Researcher: The target is a probable Fe(2+)-trafficking protein from the Bacteroidota/Chlorobiota group, and the binder is a nanobody.

Target sequence: MSERLVNCVRLKAELPGLDTPPLPNELGQRIFENVSKEAWAEFLEHFKMVINEYRLDLTSPMADQVFEQKAEEFFFSDNYRMPEGYVPEKP

Starting design: QVQLQESGGGLVQPGGSLRLSCAASGGSFDDYLLSWVRQAPGEGREWVSSIFKEETFAFYADSVKGRFTIARDNVKNTLYLLMDSLKSDDTAVYYCAKREYSKDGRAYTHWGQGTQVTVSS

Computed backbone of the complex, before any changes:
Amino acid sequence: MSERLVNCVRLKAELPGLDTPPLPNELGQRIFENVSKEAWAEFLEHFKMVINEYRLDLTSPMADQVFEQKAEEFFFSDNYRMPEGYVPEKP
Amino acid sequence: QVQLQESGGGLVQPGGSLRLSCAASGGSFDDYLLSWVRQAPGEGREWVSSIFKEETFAFYADSVKGRFTIARDNVKNTLYLLMDSLKSDDTAVYYCAKREYSKDGRAYTHWGQGTQVTVSS
């Protein structure tokens, strides 16, 4: 299998993508299309800290929800550079 | 339908070691998350460790970190838990678990039958 390249939203480069979507849902498809293997590994390393902080049981439905929430924040949060017409929030 | 079968449990003295195995049949271990969970008598379930297929990242509960090692062999469809420096608090039935998605996209956990680990002097 040849290596599939994606335009990685996190690392801002064309890089090898995942072999399959990491989740069977819309978020998983979005990650598959926009996140490199390297960026995915960075997220998983970050998630180790989340597990310890939240004392997550990775077999539980709550862990699924936290995983998806943290993945969406890590890769697709609204803190990317200004959308058109950006007005800074007051302090 | 996937069947999970644990083995390798037994009686061991404190400070000893065991290796647990979990074999899958009727399916494969190509799901994204495999786990070990334990349950002592009269207590709730306690998550022990998980490992992702594609990244080989391992995650551990604080209670076992540095003493237990999770590993997987995708060729043999086998999940392992290497347990060192065992303590009486580790006495429990150990289950392997496979996180699967149903055809409607909902996730569920498929459990093995368990293997008993007893740590006593």

How does the nanobody sit?

Modeller: Every structure and effect here is predicted, and none is measured. Numbering runs sequentially along each chain, without an antibody scheme.

The binder's CDR2 lays Phe52, Phe57 and Phe59 against a helical surface that includes target Leu44, Phe47, Ile51 and Phe67. Binder Leu33, Trp47 and Ser50 gather around Leu58 in a target loop. Next door, binder Arg99 and Thr109 hydrogen-bond to the backbone of target Thr59, and Arg99 also forms a salt bridge with target Asp64. On another loop, target Leu23 and Pro24 meet binder Tyr32 and Tyr101. This design is our initial reference.

Researcher: What does Arg99Lys/Ala107Pro do in CDR3?

Modeller: The calculation favors this mutant, which becomes the reference. Lys99 keeps arginine's hydrogen bond and salt bridge while also packing against target Asp64. Pro107 rests on that aspartate too, where alanine only grazed it. A closer fit there may outweigh binder Glu54 approaching the like-charged target Asp19, though neither swap can be credited alone.

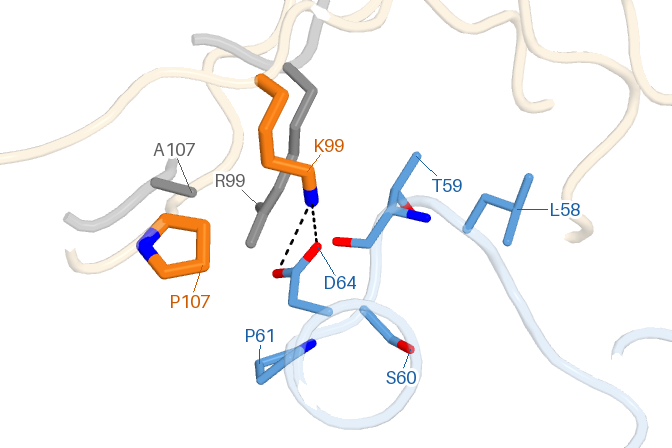
Arg99Lys/Ala107Pro near target Thr59 and Asp64, with old side chains gray, new ones orange and target residues blue. In every panel, a dashed line is a polar contact in that particular model; a bond that most other predictions lack is treated as absent in the text.

Researcher: And Phe59Leu/Pro107Arg, in CDR2 and CDR3?

Modeller: The predicted effect is negative. Leucine keeps most of the ring's partners but loses target Phe47, and binder Ser50 leaves target Leu58. Arg107 adds a salt bridge to target Glu68, which perhaps cannot repay the lost packing.

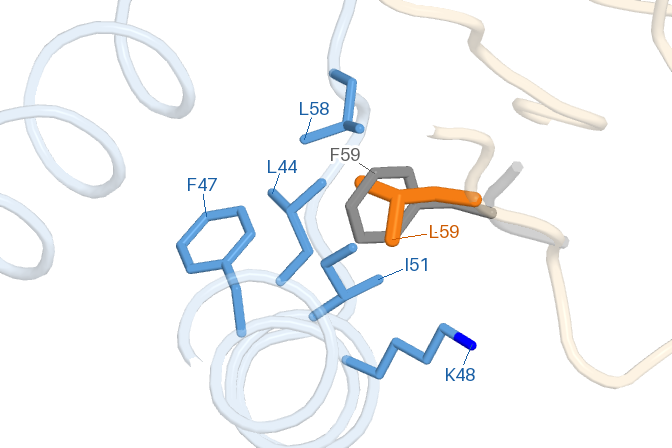
Phe59Leu among target Leu44, Phe47, Ile51 and Leu58.

Researcher: What about Thr109Gln alone, in CDR3?

Modeller: It is disfavored. Glutamine still touches target Thr59 but gives up the hydrogen bond to its backbone. Threonine's hydroxyl, held close to the main chain, seems better placed than a longer, flexible amide.

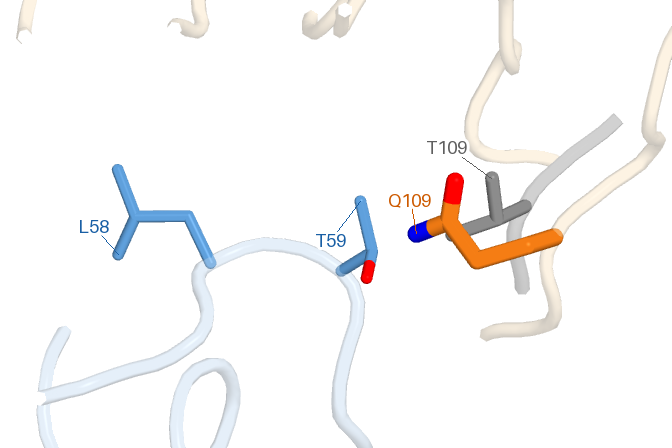
Thr109Gln beside target Leu58 and Thr59.

Researcher: How does Tyr32Lys/Phe52Met fare, across CDR1 and CDR2?

Modeller: The calculation disfavors it. Tyr32 lies against target Leu23 and Pro24, whereas lysine finds no lasting partner. Met52 keeps target Leu44 but loses Phe67. Either loss of nonpolar contact could matter, and this mutant cannot separate them.

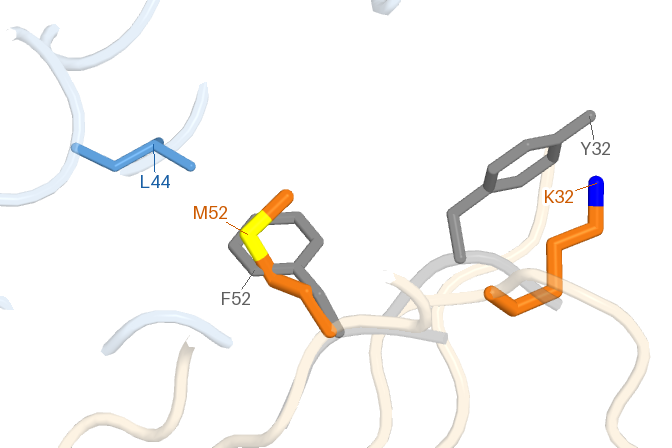
Tyr32Lys/Phe52Met with target Leu44, the old binder overlaid on the new pose.

Researcher: What happens with Ser50Asn/Glu55Lys/Tyr101Phe, in CDR2 and CDR3?

Modeller: The predicted effect is strongly negative, and the binder cannot be placed reliably. In the reference, these positions touch target Leu58, Trp40 and Pro24, respectively. Added bulk at 50, charge reversal at 55 or the missing hydroxyl at 101 could each contribute.

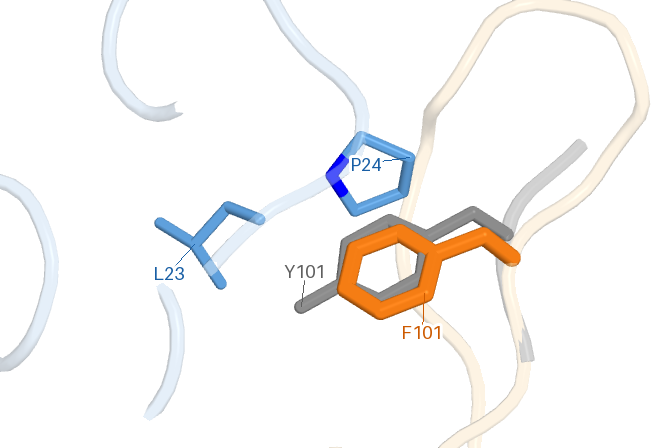
Tyr101Phe beside target Leu23 and Pro24.

Researcher: And Phe52Met by itself?

Modeller: It is favored and joins the reference. The contacts don't explain why: phenylalanine packs against target Leu44 and Phe67, while the more flexible methionine only brushes Trp40 and Leu44. The result does point to Tyr32Lys as the liability in the earlier pair.

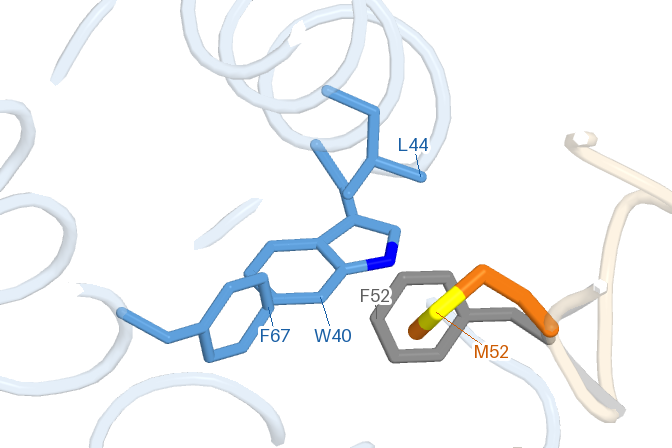
Phe52Met near target Trp40, Leu44 and Phe67.

Researcher: What comes of Glu54Phe/Thr109Leu, in CDR2 and CDR3?

Modeller: It is strongly disfavored. Phe54 removes the negative charge near target Asp19 but makes no stable contact. Leu109 cannot supply threonine's hydrogen bond to target Thr59, and the binder's framework Trp111 loses its contact with that residue too. As with Thr109Gln, the missing bond is a plausible cost.

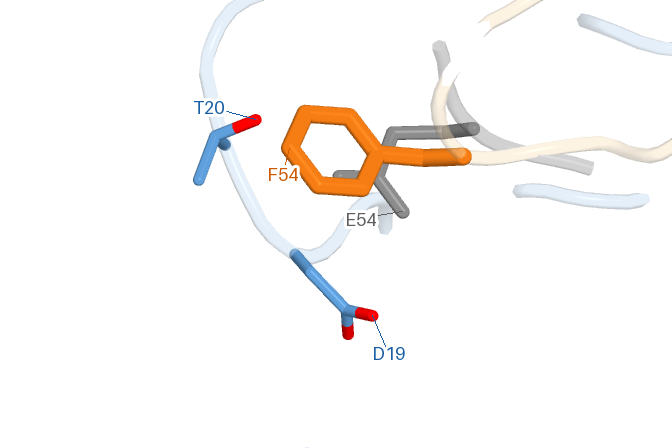
Glu54Phe near target Asp19 and Thr20.

Researcher: How about Tyr32Ile/Pro107Arg/Thr109Arg?

Modeller: The predicted effect is large and negative. Yet Ile32 touches target Leu23 and Pro24, Arg107 forms salt bridges with target Asp64 and Glu68, and Arg109 pairs with Asp64 while bonding to the backbone of target Thr59 and Ser60. These contacts don't account for the outcome. Crowding two arginines together and stripping away their water may cost more than the new bonds return.

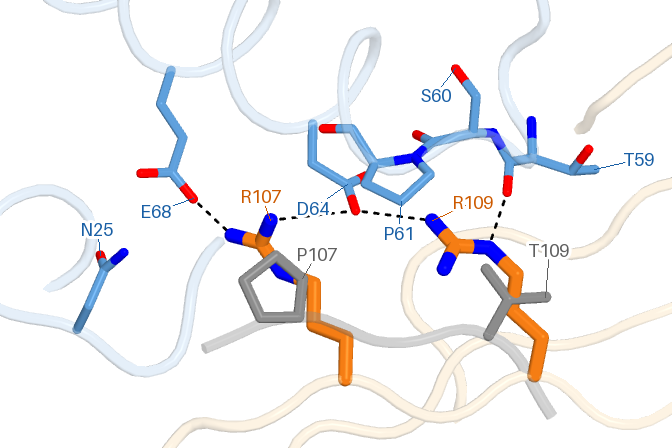
Thr109Arg and Pro107Arg with target Thr59, Ser60, Asp64 and Glu68.

Researcher: What of Phe57Val/Tyr108Glu, in CDR2 and CDR3?

Modeller: The calculation disfavors the pair. Phe57 spans target Ala41, Leu44 and Glu45, while valine reaches only Leu44. Binder position 108 has no consistent target contact either way, so reduced coverage of the helix is the visible suspect, although an indirect effect of Glu108 is possible.

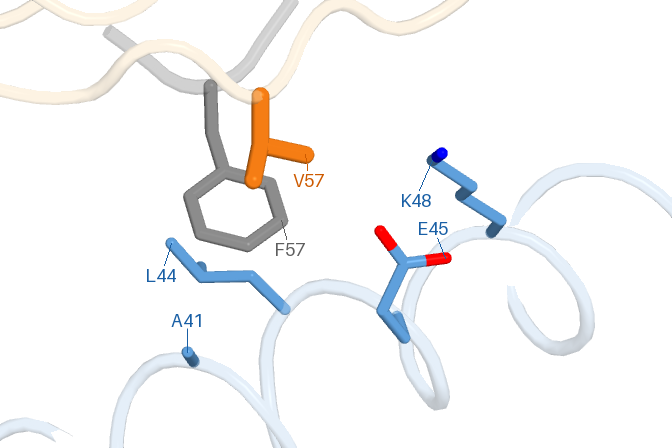
Phe57Val against target Ala41, Leu44 and Glu45.

Researcher: And Leu33Met/Ala97Met, in CDR1 and CDR3?

Modeller: That mutant is heavily disfavored. Met33 keeps leucine's contact with target Leu58, and Met97 presses on target Thr59, which alanine hardly reaches. But Thr59 loses its hydrogen bond from binder Thr109 and its packing with binder Trp111. The extra bulk may displace those established partners.

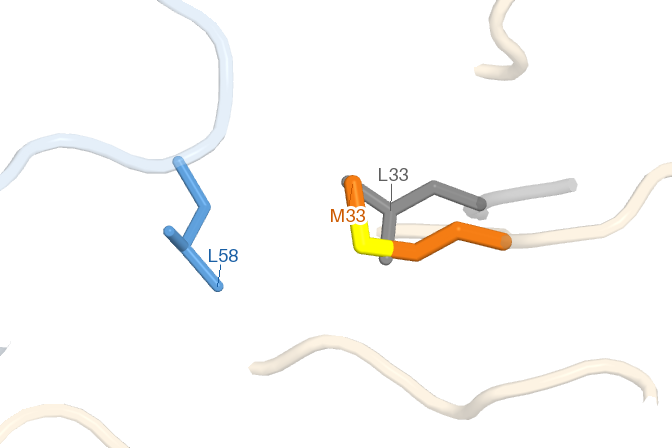
Leu33Met beside target Leu58.

Researcher: What does Met52Trp/Phe57Leu/Phe59Gln do to CDR2?

Modeller: Its predicted effect is strongly negative, with no dependable model of the complex. It removes two rings that cover the target from Ala41 to Ile51 and puts a bulky one where methionine makes only light contact. Disrupted hydrophobic packing is a reasonable guess.

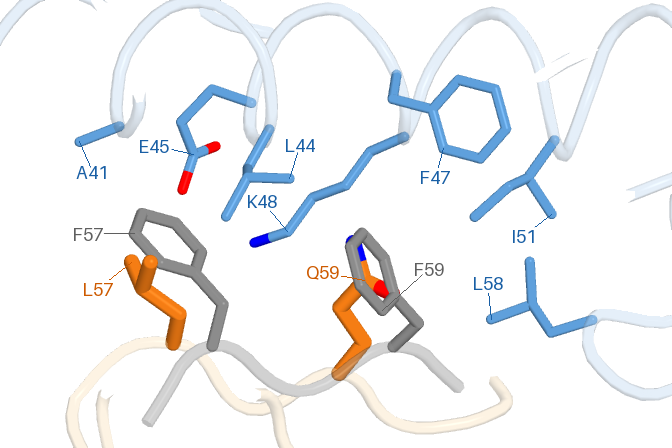
Phe59Gln and Phe57Leu with target Leu44, Lys48, Ile51 and Leu58.

Researcher: And the single swap Ser50Arg?

Modeller: The calculation strongly disfavors it and settles on no clear binding geometry. The small serine sits against target Leu58, among hydrophobic binder side chains. A long, charged arginine probably cannot be accommodated there.

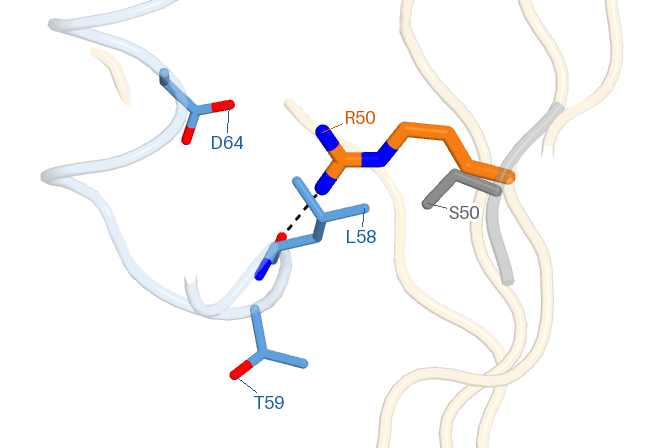
Ser50Arg with target Leu58, Thr59 and Asp64.

Researcher: How does Tyr32Gln/Ser35Phe come out, in CDR1?

Modeller: It too is strongly disfavored, and its placement is uncertain. Glutamine removes the ring that meets target Leu23, while phenylalanine replaces a serine that just reaches target Thr59. Lost packing, crowding or both could be responsible.

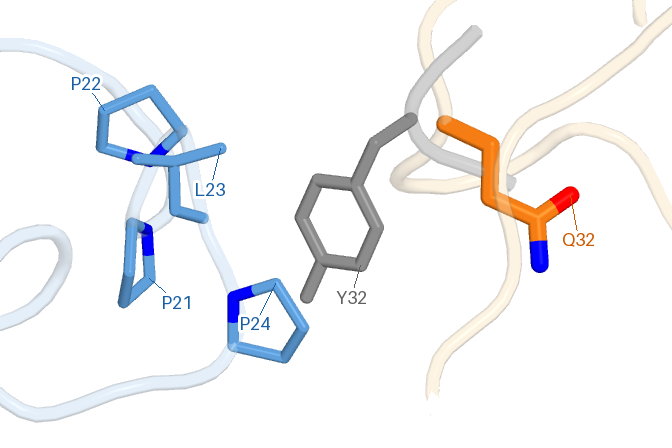
Tyr32Gln beside target Pro22, Leu23 and Pro24.

Researcher: What about Phe57Leu on its own?

Modeller: The predicted effect is strongly negative. Leucine holds on to target Leu44 but loses Ala41 and Glu45. Since this swap is isolated, it suggests that hydrophobicity alone is insufficient at binder position 57, and that the reach of a broad, flat ring matters.

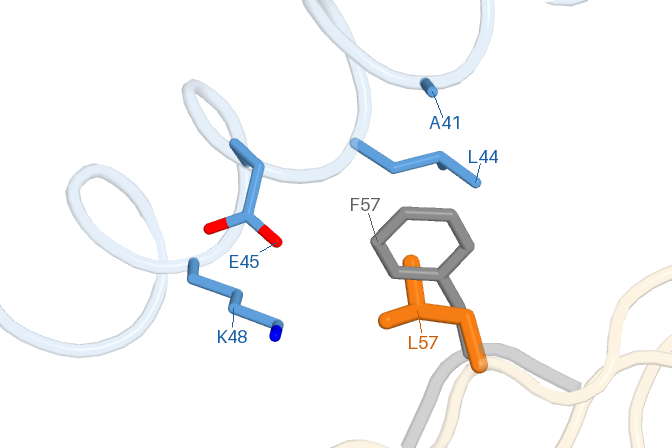
Phe57Leu against target Ala41, Leu44 and Glu45.

Researcher: And Glu55Asp/Thr56Asp/Asp104Ser, in CDR2 and CDR3?

Modeller: The predicted effect is positive, and all three swaps enter the reference. None of the old side chains contacts the target steadily, and of the new ones only Asp55 even grazes it, at Lys37. Elsewhere, binder Met52 gains target Phe67 and binder Glu54 gains target Leu18. CDR2 may be settling more snugly, but the swap responsible is unknown.

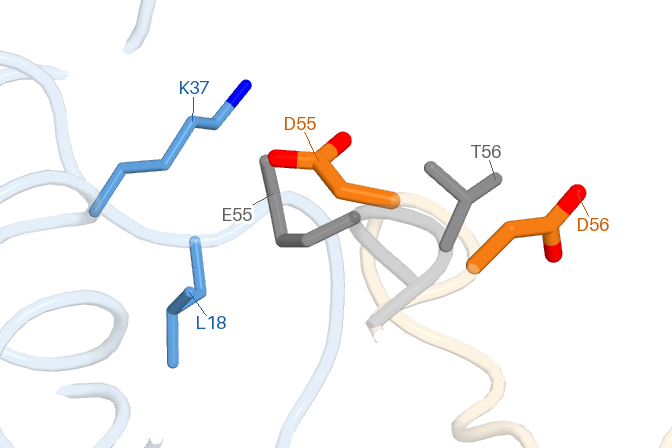
Glu55Asp and Thr56Asp with target Leu18 and Lys37.

Researcher: What follows from Phe57Asn/Tyr101Lys?

Modeller: It is strongly disfavored. Phe57 now covers target Leu44, Glu45 and Lys48, and asparagine retains only Leu44. Lys101 loses tyrosine's contact with target Pro24, while binder Lys99 and Pro107 stop packing against target Asp64. Trading both rings for polar side chains appears to loosen several patches at once.

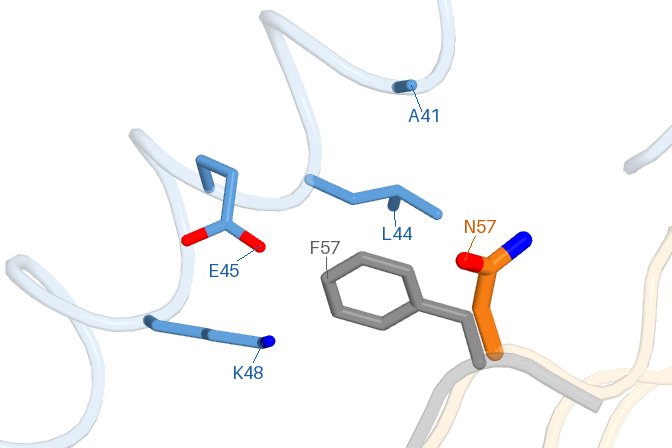
Phe57Asn against target Leu44, Glu45 and Lys48.

Researcher: How about Tyr32Trp/Phe57Val?

Modeller: The calculation disfavors it by a wide margin. Tryptophan keeps target Leu23 and Pro24 and exchanges Pro22 for Phe67. Valine again reaches only target Leu44. That fits the other losses of Phe57, though tryptophan may carry its own cost.

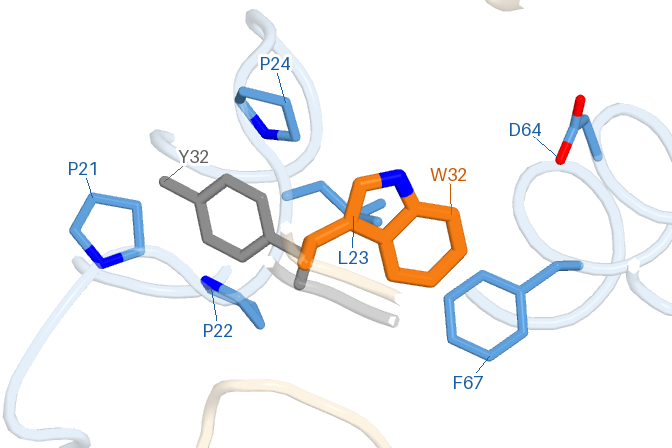
Tyr32Trp with target Pro22, Leu23, Pro24 and Phe67.

Researcher: And Tyr32Arg/Ala97Asn/Lys99Asp?

Modeller: The predicted effect is strongly negative, and no trustworthy pose emerges. In the reference, Lys99 bonds to the backbone of target Leu58 and pairs with target Asp64, which an aspartate would be expected to repel. The mutant also removes the ring at 32 and enlarges 97 beside target Thr59, so the cause may be shared.

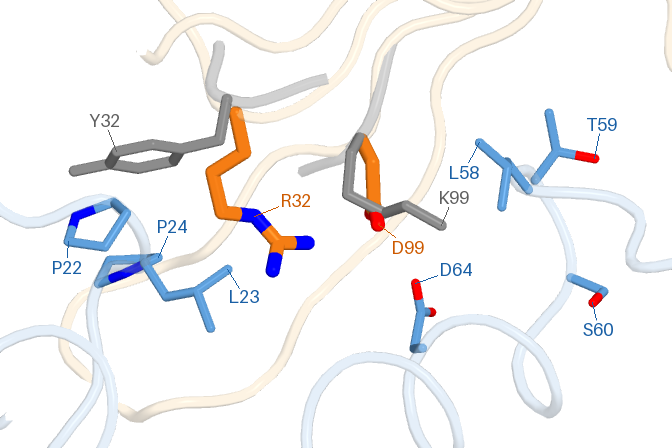
Tyr32Arg and Lys99Asp near target Leu23, Leu58 and Asp64, the mutant overlaid on the earlier design's pose.

Researcher: Which design comes out best overall?

Modeller: The one carrying Phe52Met/Glu55Asp/Thr56Asp/Arg99Lys/Asp104Ser/Ala107Pro. The calculation strongly favors it over the start and models its interface with confidence.

Final design: QVQLQESGGGLVQPGGSLRLSCAASGGSFDDYLLSWVRQAPGEGREWVSSIMKEDDFAFYADSVKGRFTIARDNVKNTLYLLMDSLKSDDTAVYYCAKKEYSKSGRPYTHWGQGTQVTVSS

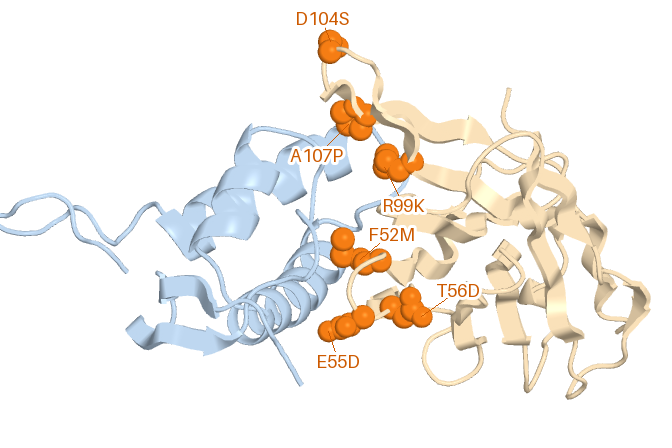
The whole final complex, with the target pale blue, the binder pale orange and side chains that differ from the start as orange spheres.

Researcher: So what does this target want from a binder?

Modeller: The predictions favor broad hydrophobic cover of the helix around target Leu44. The evidence is clearest for the ring of binder Phe57 and less direct for Phe59, while position 52 prefers methionine to phenylalanine. Around target Leu58 and Thr59, they favor keeping binder Leu33, Trp47 and Trp111, small residues at 50 and probably 35 and 97, and Thr109 for its hydrogen bond to the backbone. Target Asp64 is well served by binder Lys99 together with Pro107, and the proline-rich loop around target Leu23 by binder Tyr32 and Tyr101.

They disfavor shrinking Phe57, lengthening Thr109, and placing arginine at 50 or lysine at 32. Combined swaps also caution against an acid at 99 or arginines at 107 and 109, even when those arginines add salt bridges.